The surface covered by the binder was largely helical, with charged side chains lying beside exposed aliphatic and aromatic ones. It belonged to a plasmid stabilization protein from the Chryseobacterium group, possibly a single domain of it, and the binder was a 117-residue nanobody.

Target sequence: MAFKIIISDEAKADLEHSYLYYKTKVNKKIADNFFKDFKSSLNTISKNPYFKIWFEDFHGKLMKKYPFLIFYTIDKNAGIIVVSRVFHTSKNPEKYP

Starting nanobody: EVQLVESGGGLVQPGGSLRLSCVGSGRFFNSLSAGWYRQAPGQEPEFLARITNNGRTIYADSVKGRFTISRDLAKSTVYLQMDYLKPEDTAVYYCNAGDFLDMKEAWGQGTQVTVSS

Co-folded model of the target and the binder:
Amino acid sequence: MAFKIIISDEAKADLEHSYLYYKTKVNKKIADNFFKDFKSSLNTISKNPYFKIWFEDFHGKLMKKYPFLIFYTIDKNAGIIVVSRVFHTSKNPEKYP
Amino acid sequence: EVQLVESGGGLVQPGGSLRLSCVGSGRFFNSLSAGWYRQAPGQEPEFLARITNNGRTIYADSVKGRFTISRDLAKSTVYLQMDYLKPEDTAVYYCNAGDFLDMKEAWGQGTQVTVSS
Repeated sequence: MAFKIIISDEAKADLEHSYLYYKTKVNKKIADNFFKDFKSSLNTISKNPYFKIWFEDFHGKLMKKYPFLIFYTIDKNAGIIVVSRVFHTSKNPEKYP
Repeated sequence: EVQLVESGGGLVQPGGSLRLSCVGSGRFFNSLSAGWYRQAPGQEPEFLARITNNGRTIYADSVKGRFTISRDLAKSTVYLQMDYLKPEDTAVYYCNAGDFLDMKEAWGQGTQVTVSS
């Protein structure tokens, strides 16, 4: 049974920031493809969520086409995954709260 | 449902400044992402600036360094400070607010900004 995914307010803001970056710096097609890559990665996470733990209890999944990590936590008892952040791989995770 | 009321538009000389206001009403307005767009006659709408639900700001290159978006949560108001205005900034300016993933956005009626000698 696939996990239910909840996207946190922080992750929504991360996504909106990156989407608008691509839309304004490149074009809408590249921005839309970023969002499609994110959705595809969420589908993979929902089916097999036990990717590498990066710190504490946060798992990370690298997006396939775009250089971003999706950070999330797993509540096995509730069958829920909470996406906490979506960071560009050039960012230092230790500089974020 | 969120309702938005814009104000602050008008006629200004090149090099001048204006501050647009967008007052939001309704439940949860302060937790929504909000932003500004503009549209000149015969042109596609242009994204200008956005302030995310957690306070981060995003600017289009065309206005970066000249325009500043900010938010006063106590007044349920989002501002666009526009400095060093140019004739090409002439347009109808629209406030917008919503949840990025929900696709359910509210728009203001627009306020005219005219930059002319």

Numbering runs sequentially along each chain and follows no antibody scheme. All structures and effects described here were computed, by modelling each complex and assessing its interface, and none was measured. Each variant was made from, and compared with, the baseline, meaning the best design up to that point.

## Positions 52 and 56

Two CDR2 mutations were combined, threonine 52 to valine and arginine 56 to leucine. Thr52 had rested against the target's Ala13, while Arg56 had formed a salt bridge with Asp14 and lain along His17, near the like-charged Arg85. Predicted binding was weaker. The variant could not be placed reliably, leaving the cause unresolved.

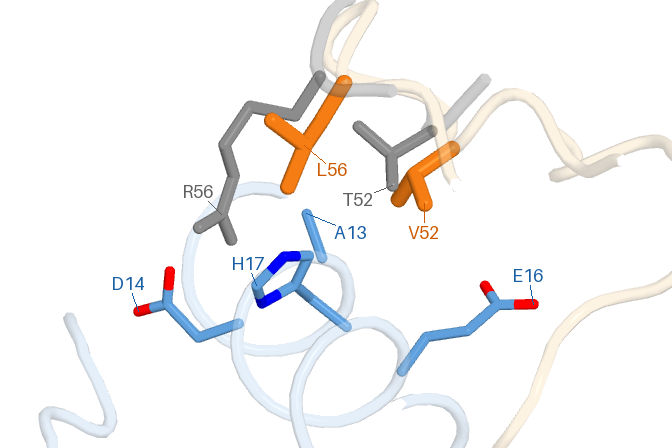
Threonine 52 to valine and arginine 56 to leucine, with old side chains gray, new ones orange and target Ala13, Asp14, Glu16 and His17 blue. Only one of the repeated predictions is pictured each time, with dashes for its possible hydrogen bonds; a bond that most other predictions lack is treated as absent in the text.

## Positions 50 and 100

Arginine 50 to leucine in CDR2 accompanied phenylalanine 100 to tyrosine in CDR3. Arg50 had touched the target's Leu20 and paired with Glu16, and Phe100 had nestled among Leu15, Glu16, Tyr19 and Phe35. The result was a predicted loss. No dependable structure emerged to separate the two effects.

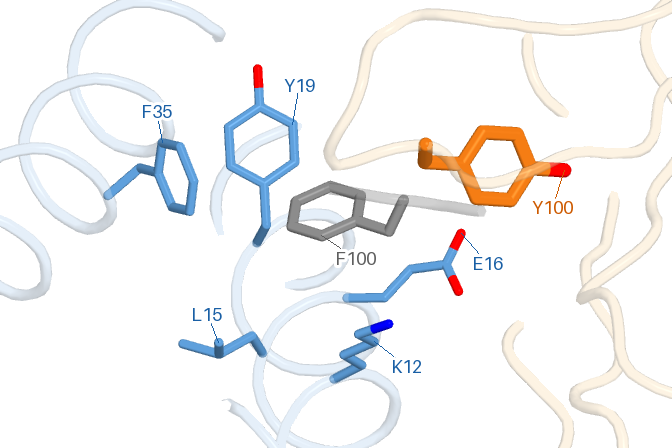
Phenylalanine 100 to tyrosine, laid onto the earlier pose near target Leu15, Glu16, Tyr19 and Phe35.

## Position 100

Phenylalanine 100 to tyrosine was then made alone, adding a hydroxyl to the ring that met the target's Leu15, Glu16, Tyr19 and Phe35. It was predicted to be deleterious. The binding mode was uncertain, but the hydroxyl may have lacked room in this largely nonpolar patch.

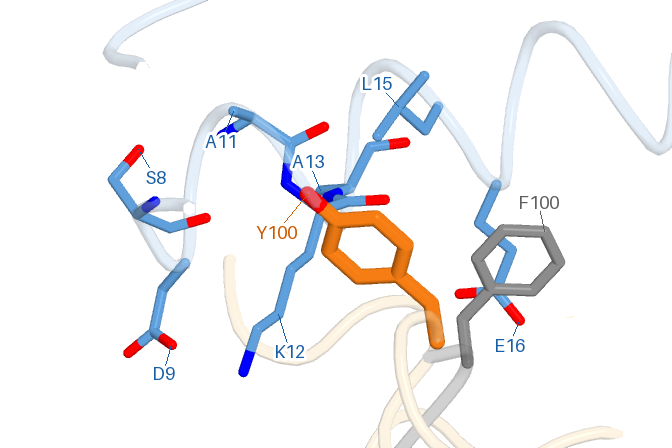
Phenylalanine 100 to tyrosine, laid onto the earlier pose near target Lys12, Leu15 and Glu16.

## Position 56

Arginine 56 to serine removed the side chain that had reached the target's Asp14 and His17. The predicted effect was neutral, and the baseline was retained. Serine made no lasting contact, so the salt bridge seemed dispensable, perhaps because repulsion from the target's Arg85 had offset it.

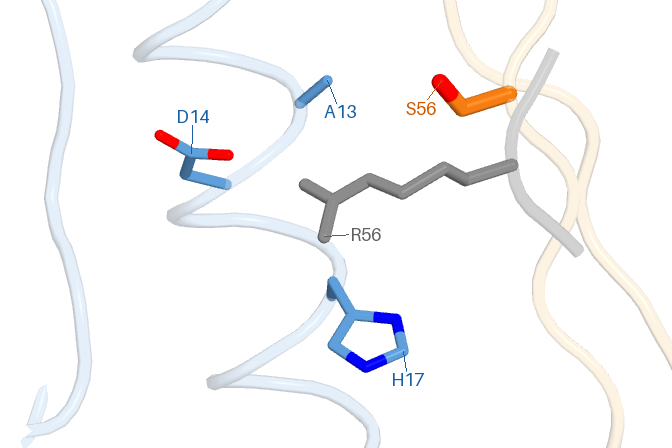
Arginine 56 to serine, with target Ala13, Asp14 and His17.

## Positions 50 and 100 again

Arginine 50 to tyrosine and phenylalanine 100 to histidine altered the salt bridge to the target's Glu16 and the ring lying against Leu15, Glu16, Tyr19 and Phe35. Predicted binding was about the same, and neither mutation was kept.

Tyr50 touched only Leu20, while His100 stayed against Tyr19 and hydrogen-bonded to Glu16. Elsewhere, the binder's Arg56 gained a hydrogen bond to His17, but its Ser33 lost the one to Glu16, its Leu101 left Ile7 and Lys12, and its Asp99 approached the like-charged Glu16. The new bonds plausibly balanced these costs.

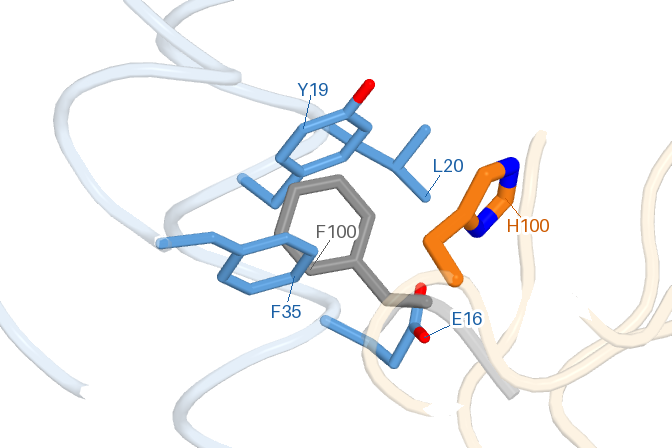
Phenylalanine 100 to histidine near target Glu16, Tyr19, Leu20 and Phe35, with the old binder laid onto the new pose.

## Positions 57 and 58

Threonine 57 to valine was paired with isoleucine 58 to threonine in CDR2. Thr57 had no stable partner, whereas Ile58 had covered the target's His17 and Leu20. The predicted effect was negative. Without a trustworthy model, reduced nonpolar cover of Leu20 remained only a possible explanation.

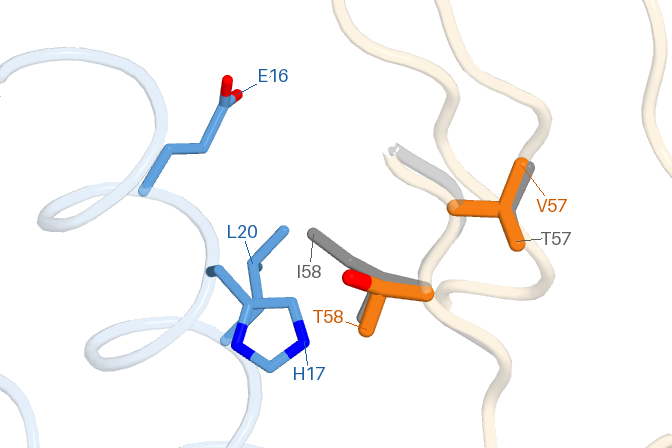
Threonine 57 to valine and isoleucine 58 to threonine, laid onto the earlier pose near target Glu16, His17 and Leu20.

## Position 52

Threonine 52 to tyrosine put a large ring where a short side chain had met the target's Ala13. A predicted loss followed. The variant found no convincing orientation, possibly because the ring could not fit so close to the helix.

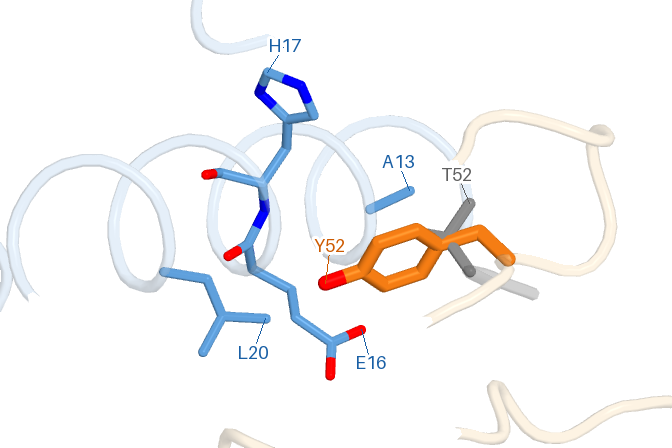
Threonine 52 to tyrosine, laid onto the earlier pose near target Ala13, Glu16, His17 and Leu20.

## Positions 54 and 58

Asparagine 54 to tyrosine and isoleucine 58 to tryptophan were introduced together in CDR2. Asn54 had only grazed the target's Glu10 and Ala13, and Ile58 had lain on His17 and Leu20. The pair was predicted to be neutral and was set aside. Tyr54 met Asp9 and Glu10, while Trp58 contacted Glu16 and His17 but not Leu20, which suggested an even trade of contacts.

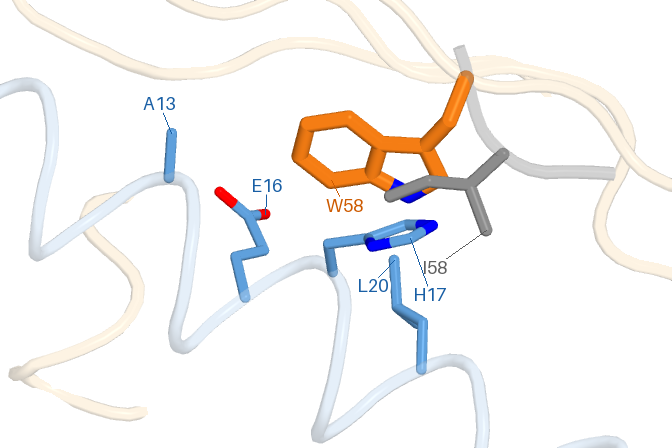
Isoleucine 58 to tryptophan, with target Ala13, Glu16, His17 and Leu20.

## Positions 54 and 58 again

Asparagine 54 to valine and isoleucine 58 to tyrosine replaced the same residues, one skimming the target's Glu10 and Ala13 and the other touching His17 and Leu20. Predicted binding was stronger, and this variant became the baseline.

Val54 leaned on Asp9. Tyr58 kept His17 and Leu20, extended to Tyr21 and Thr24, and hydrogen-bonded to Thr24, while the binder's framework Tyr37 gained a hydrogen bond to Lys23. A ring with a polar tip probably suited this mixed surface, although neither mutation was tested alone.

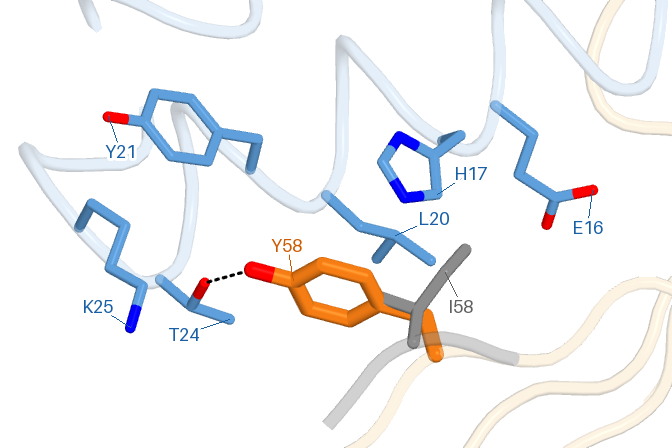
Isoleucine 58 to tyrosine, with target His17, Leu20, Tyr21 and Thr24.

## Returning to position 100

Phenylalanine 100 to leucine exchanged the ring beside the target's Leu15, Glu16, Tyr19 and Phe35 for a branched chain. The predicted loss was large. No reliable complex was obtained, but given the earlier histidine variant, a flat ring may have mattered more than hydrophobicity alone.

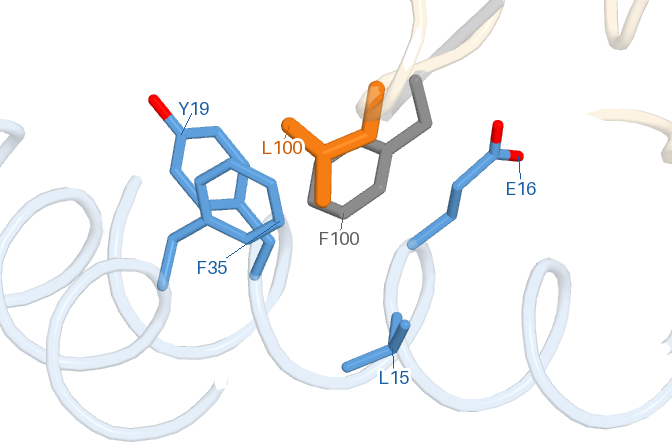
Phenylalanine 100 to leucine, with target Leu15, Glu16, Tyr19 and Phe35.

## Position 105

Glutamate 105 to aspartate shortened an acidic CDR3 residue that had no persistent contact with the target. The mutation was predicted to be beneficial and was carried forward. Asp105 had no steady partner either, so the contacts did not explain the gain.

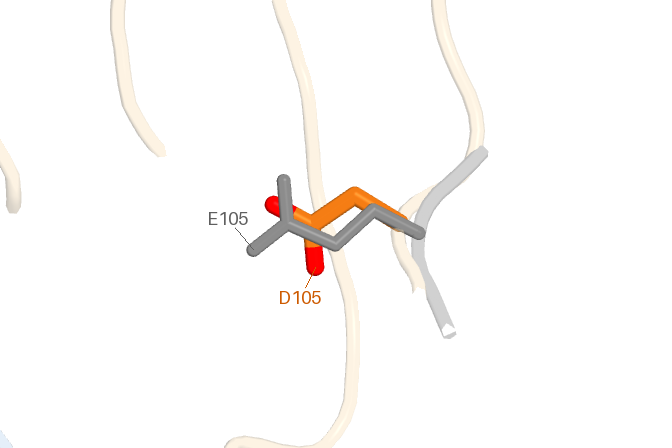
Glutamate 105 to aspartate, with no target residue close enough to be drawn.

## Positions 33 and 101

Serine 33 to arginine in CDR1 was combined with leucine 101 to isoleucine in CDR3. Ser33 had hydrogen-bonded to the target's Glu16, and Leu101 had touched Ile7, Lys12 and Phe35. The predicted effect was strongly negative. The complex was poorly defined; arginine may have been too bulky despite its complementary charge, but it was not tested alone.

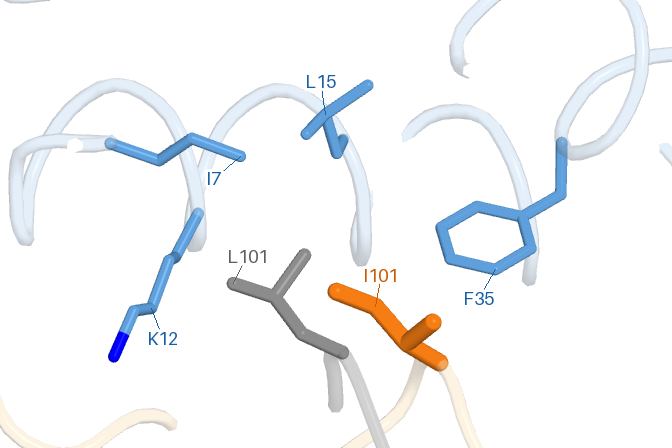
Leucine 101 to isoleucine, laid onto the earlier pose near target Ile7, Lys12, Leu15 and Phe35.

## Position 100 with Asp105

Phenylalanine 100 to leucine was repeated on the baseline carrying Asp105, again removing the ring from the target's Leu15, Glu16, Tyr19 and Phe35. Predicted binding was far weaker. As before, no credible arrangement emerged, consistent with a need for the ring.

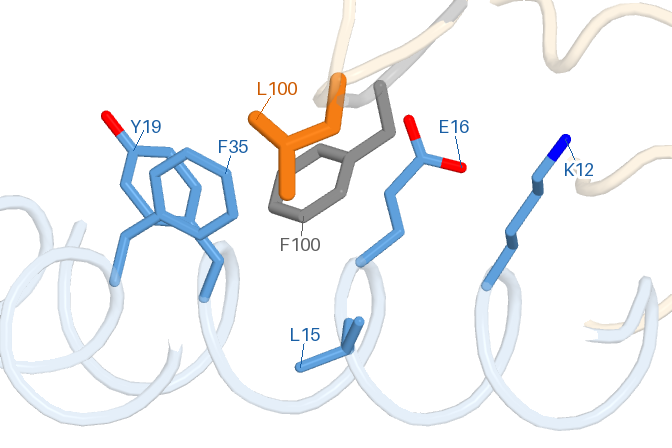
Phenylalanine 100 to leucine, with target Lys12, Leu15, Glu16, Tyr19 and Phe35.

## Position 101

Leucine 101 to isoleucine, now alone, reshaped the side chain that had met the target's Ile7, Lys12 and Phe35. It brought a predicted loss. Ile101 retained Ile7 and Lys12 but not Phe35, probably because branching nearer the backbone altered its reach. This loss was milder than the one with Arg33, hinting that the arginine had added a cost.

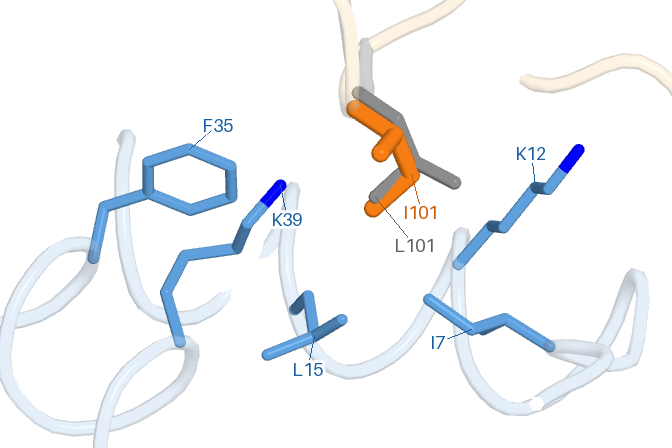
Leucine 101 to isoleucine, with target Ile7, Lys12, Leu15 and Phe35.

## Positions 100 and 103

Phenylalanine 100 to leucine was joined by methionine 103 to phenylalanine in CDR3. Both original residues had lain against the target's Tyr19 and Phe35, with Phe100 also meeting Leu15 and Glu16. The pair was predicted to be highly deleterious. Its placement was unresolved, and a ring at 103 evidently did not make up for the one removed at 100.

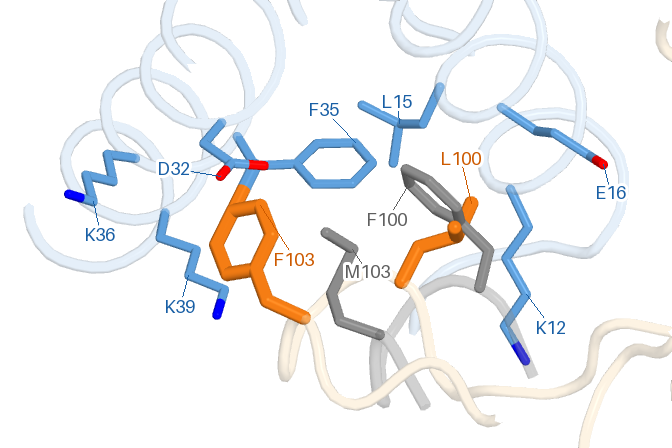
Phenylalanine 100 to leucine and methionine 103 to phenylalanine, with target Leu15, Glu16, Asp32 and Phe35.

## Positions 56 and 58

Arginine 56 to proline was made with tyrosine 58 to arginine. In this baseline, Arg56 had touched the target's Ala13 and formed salt bridges with Glu10 and Asp14, while Tyr58 had spanned His17, Leu20, Tyr21 and Thr24. A large predicted loss resulted, with no dependable model. Since serine had been tolerated at 56, backbone strain from proline or removal of the tyrosine ring seemed likelier causes than the missing salt bridges.

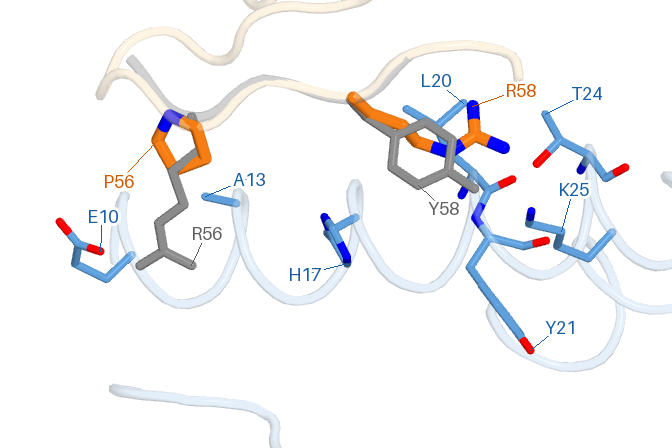
Arginine 56 to proline and tyrosine 58 to arginine, laid onto the earlier pose near target Glu10, His17, Leu20 and Thr24.

## Returning to position 52

Threonine 52 to serine removed a methyl group from the residue resting on the target's Ala13. The predicted effect was positive, and the mutation was kept. Ser52 only brushed Ala13 and Glu16, while the binder's Arg50 regained close packing against Glu16. Less bulk may have let CDR2 settle against the helix, in keeping with the predicted losses of the variants carrying tyrosine or valine here.

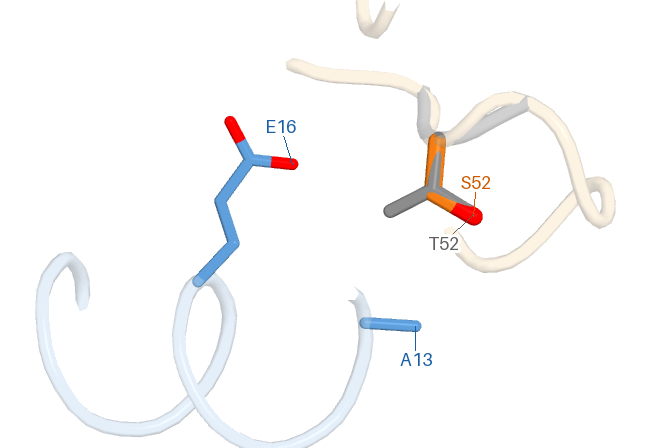
Threonine 52 to serine, with target Ala13 and Glu16.

## What the predictions favored

The best design combined threonine 52 to serine, asparagine 54 to valine, isoleucine 58 to tyrosine and glutamate 105 to aspartate. Its predicted binding was much stronger than that of the starting nanobody, although confidence in the modelled interface was only moderate.

Final nanobody: EVQLVESGGGLVQPGGSLRLSCVGSGRFFNSLSAGWYRQAPGQEPEFLARISNVGRTYYADSVKGRFTISRDLAKSTVYLQMDYLKPEDTAVYYCNAGDFLDMKDAWGQGTQVTVSS

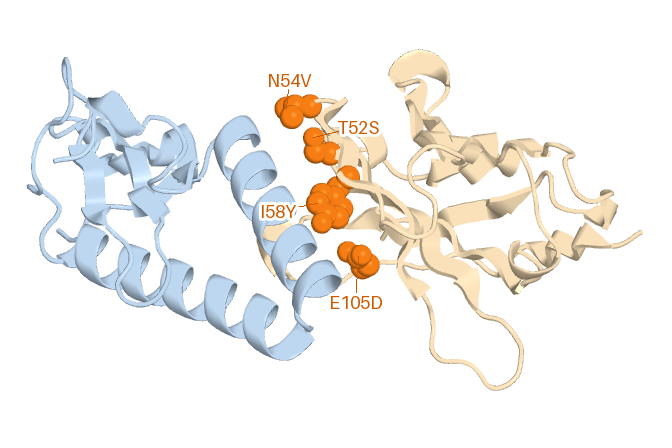
The final complex, with the target pale blue, the binder pale orange and side chains differing from the start as orange spheres.

The predictions favored a nonpolar CDR3 cluster around the target's Phe35, with phenylalanine at 100, leucine at 101 and the original Met103 alongside. In CDR2 they favored a small residue at 52 and, as a pair, Val54 and Tyr58, the latter sharing the target's Leu20 and Thr24 with framework Phe47. Aspartate was preferred at 105 for no evident reason.

Polar contacts completed the modelled interface: the binder's Ser33 and Arg50 engaged the target's Glu16, and its Asp99, Tyr37 and Asp61 met Lys12, Lys23 and Lys25, respectively. None of these was tested in isolation, while the salt bridge from Arg56 appeared optional. The predictions argued against leucine or tyrosine at 100, isoleucine at 101 and bulk at 52 and, less certainly because they came in pairs, against arginine at 33, proline at 56 and threonine or arginine at 58.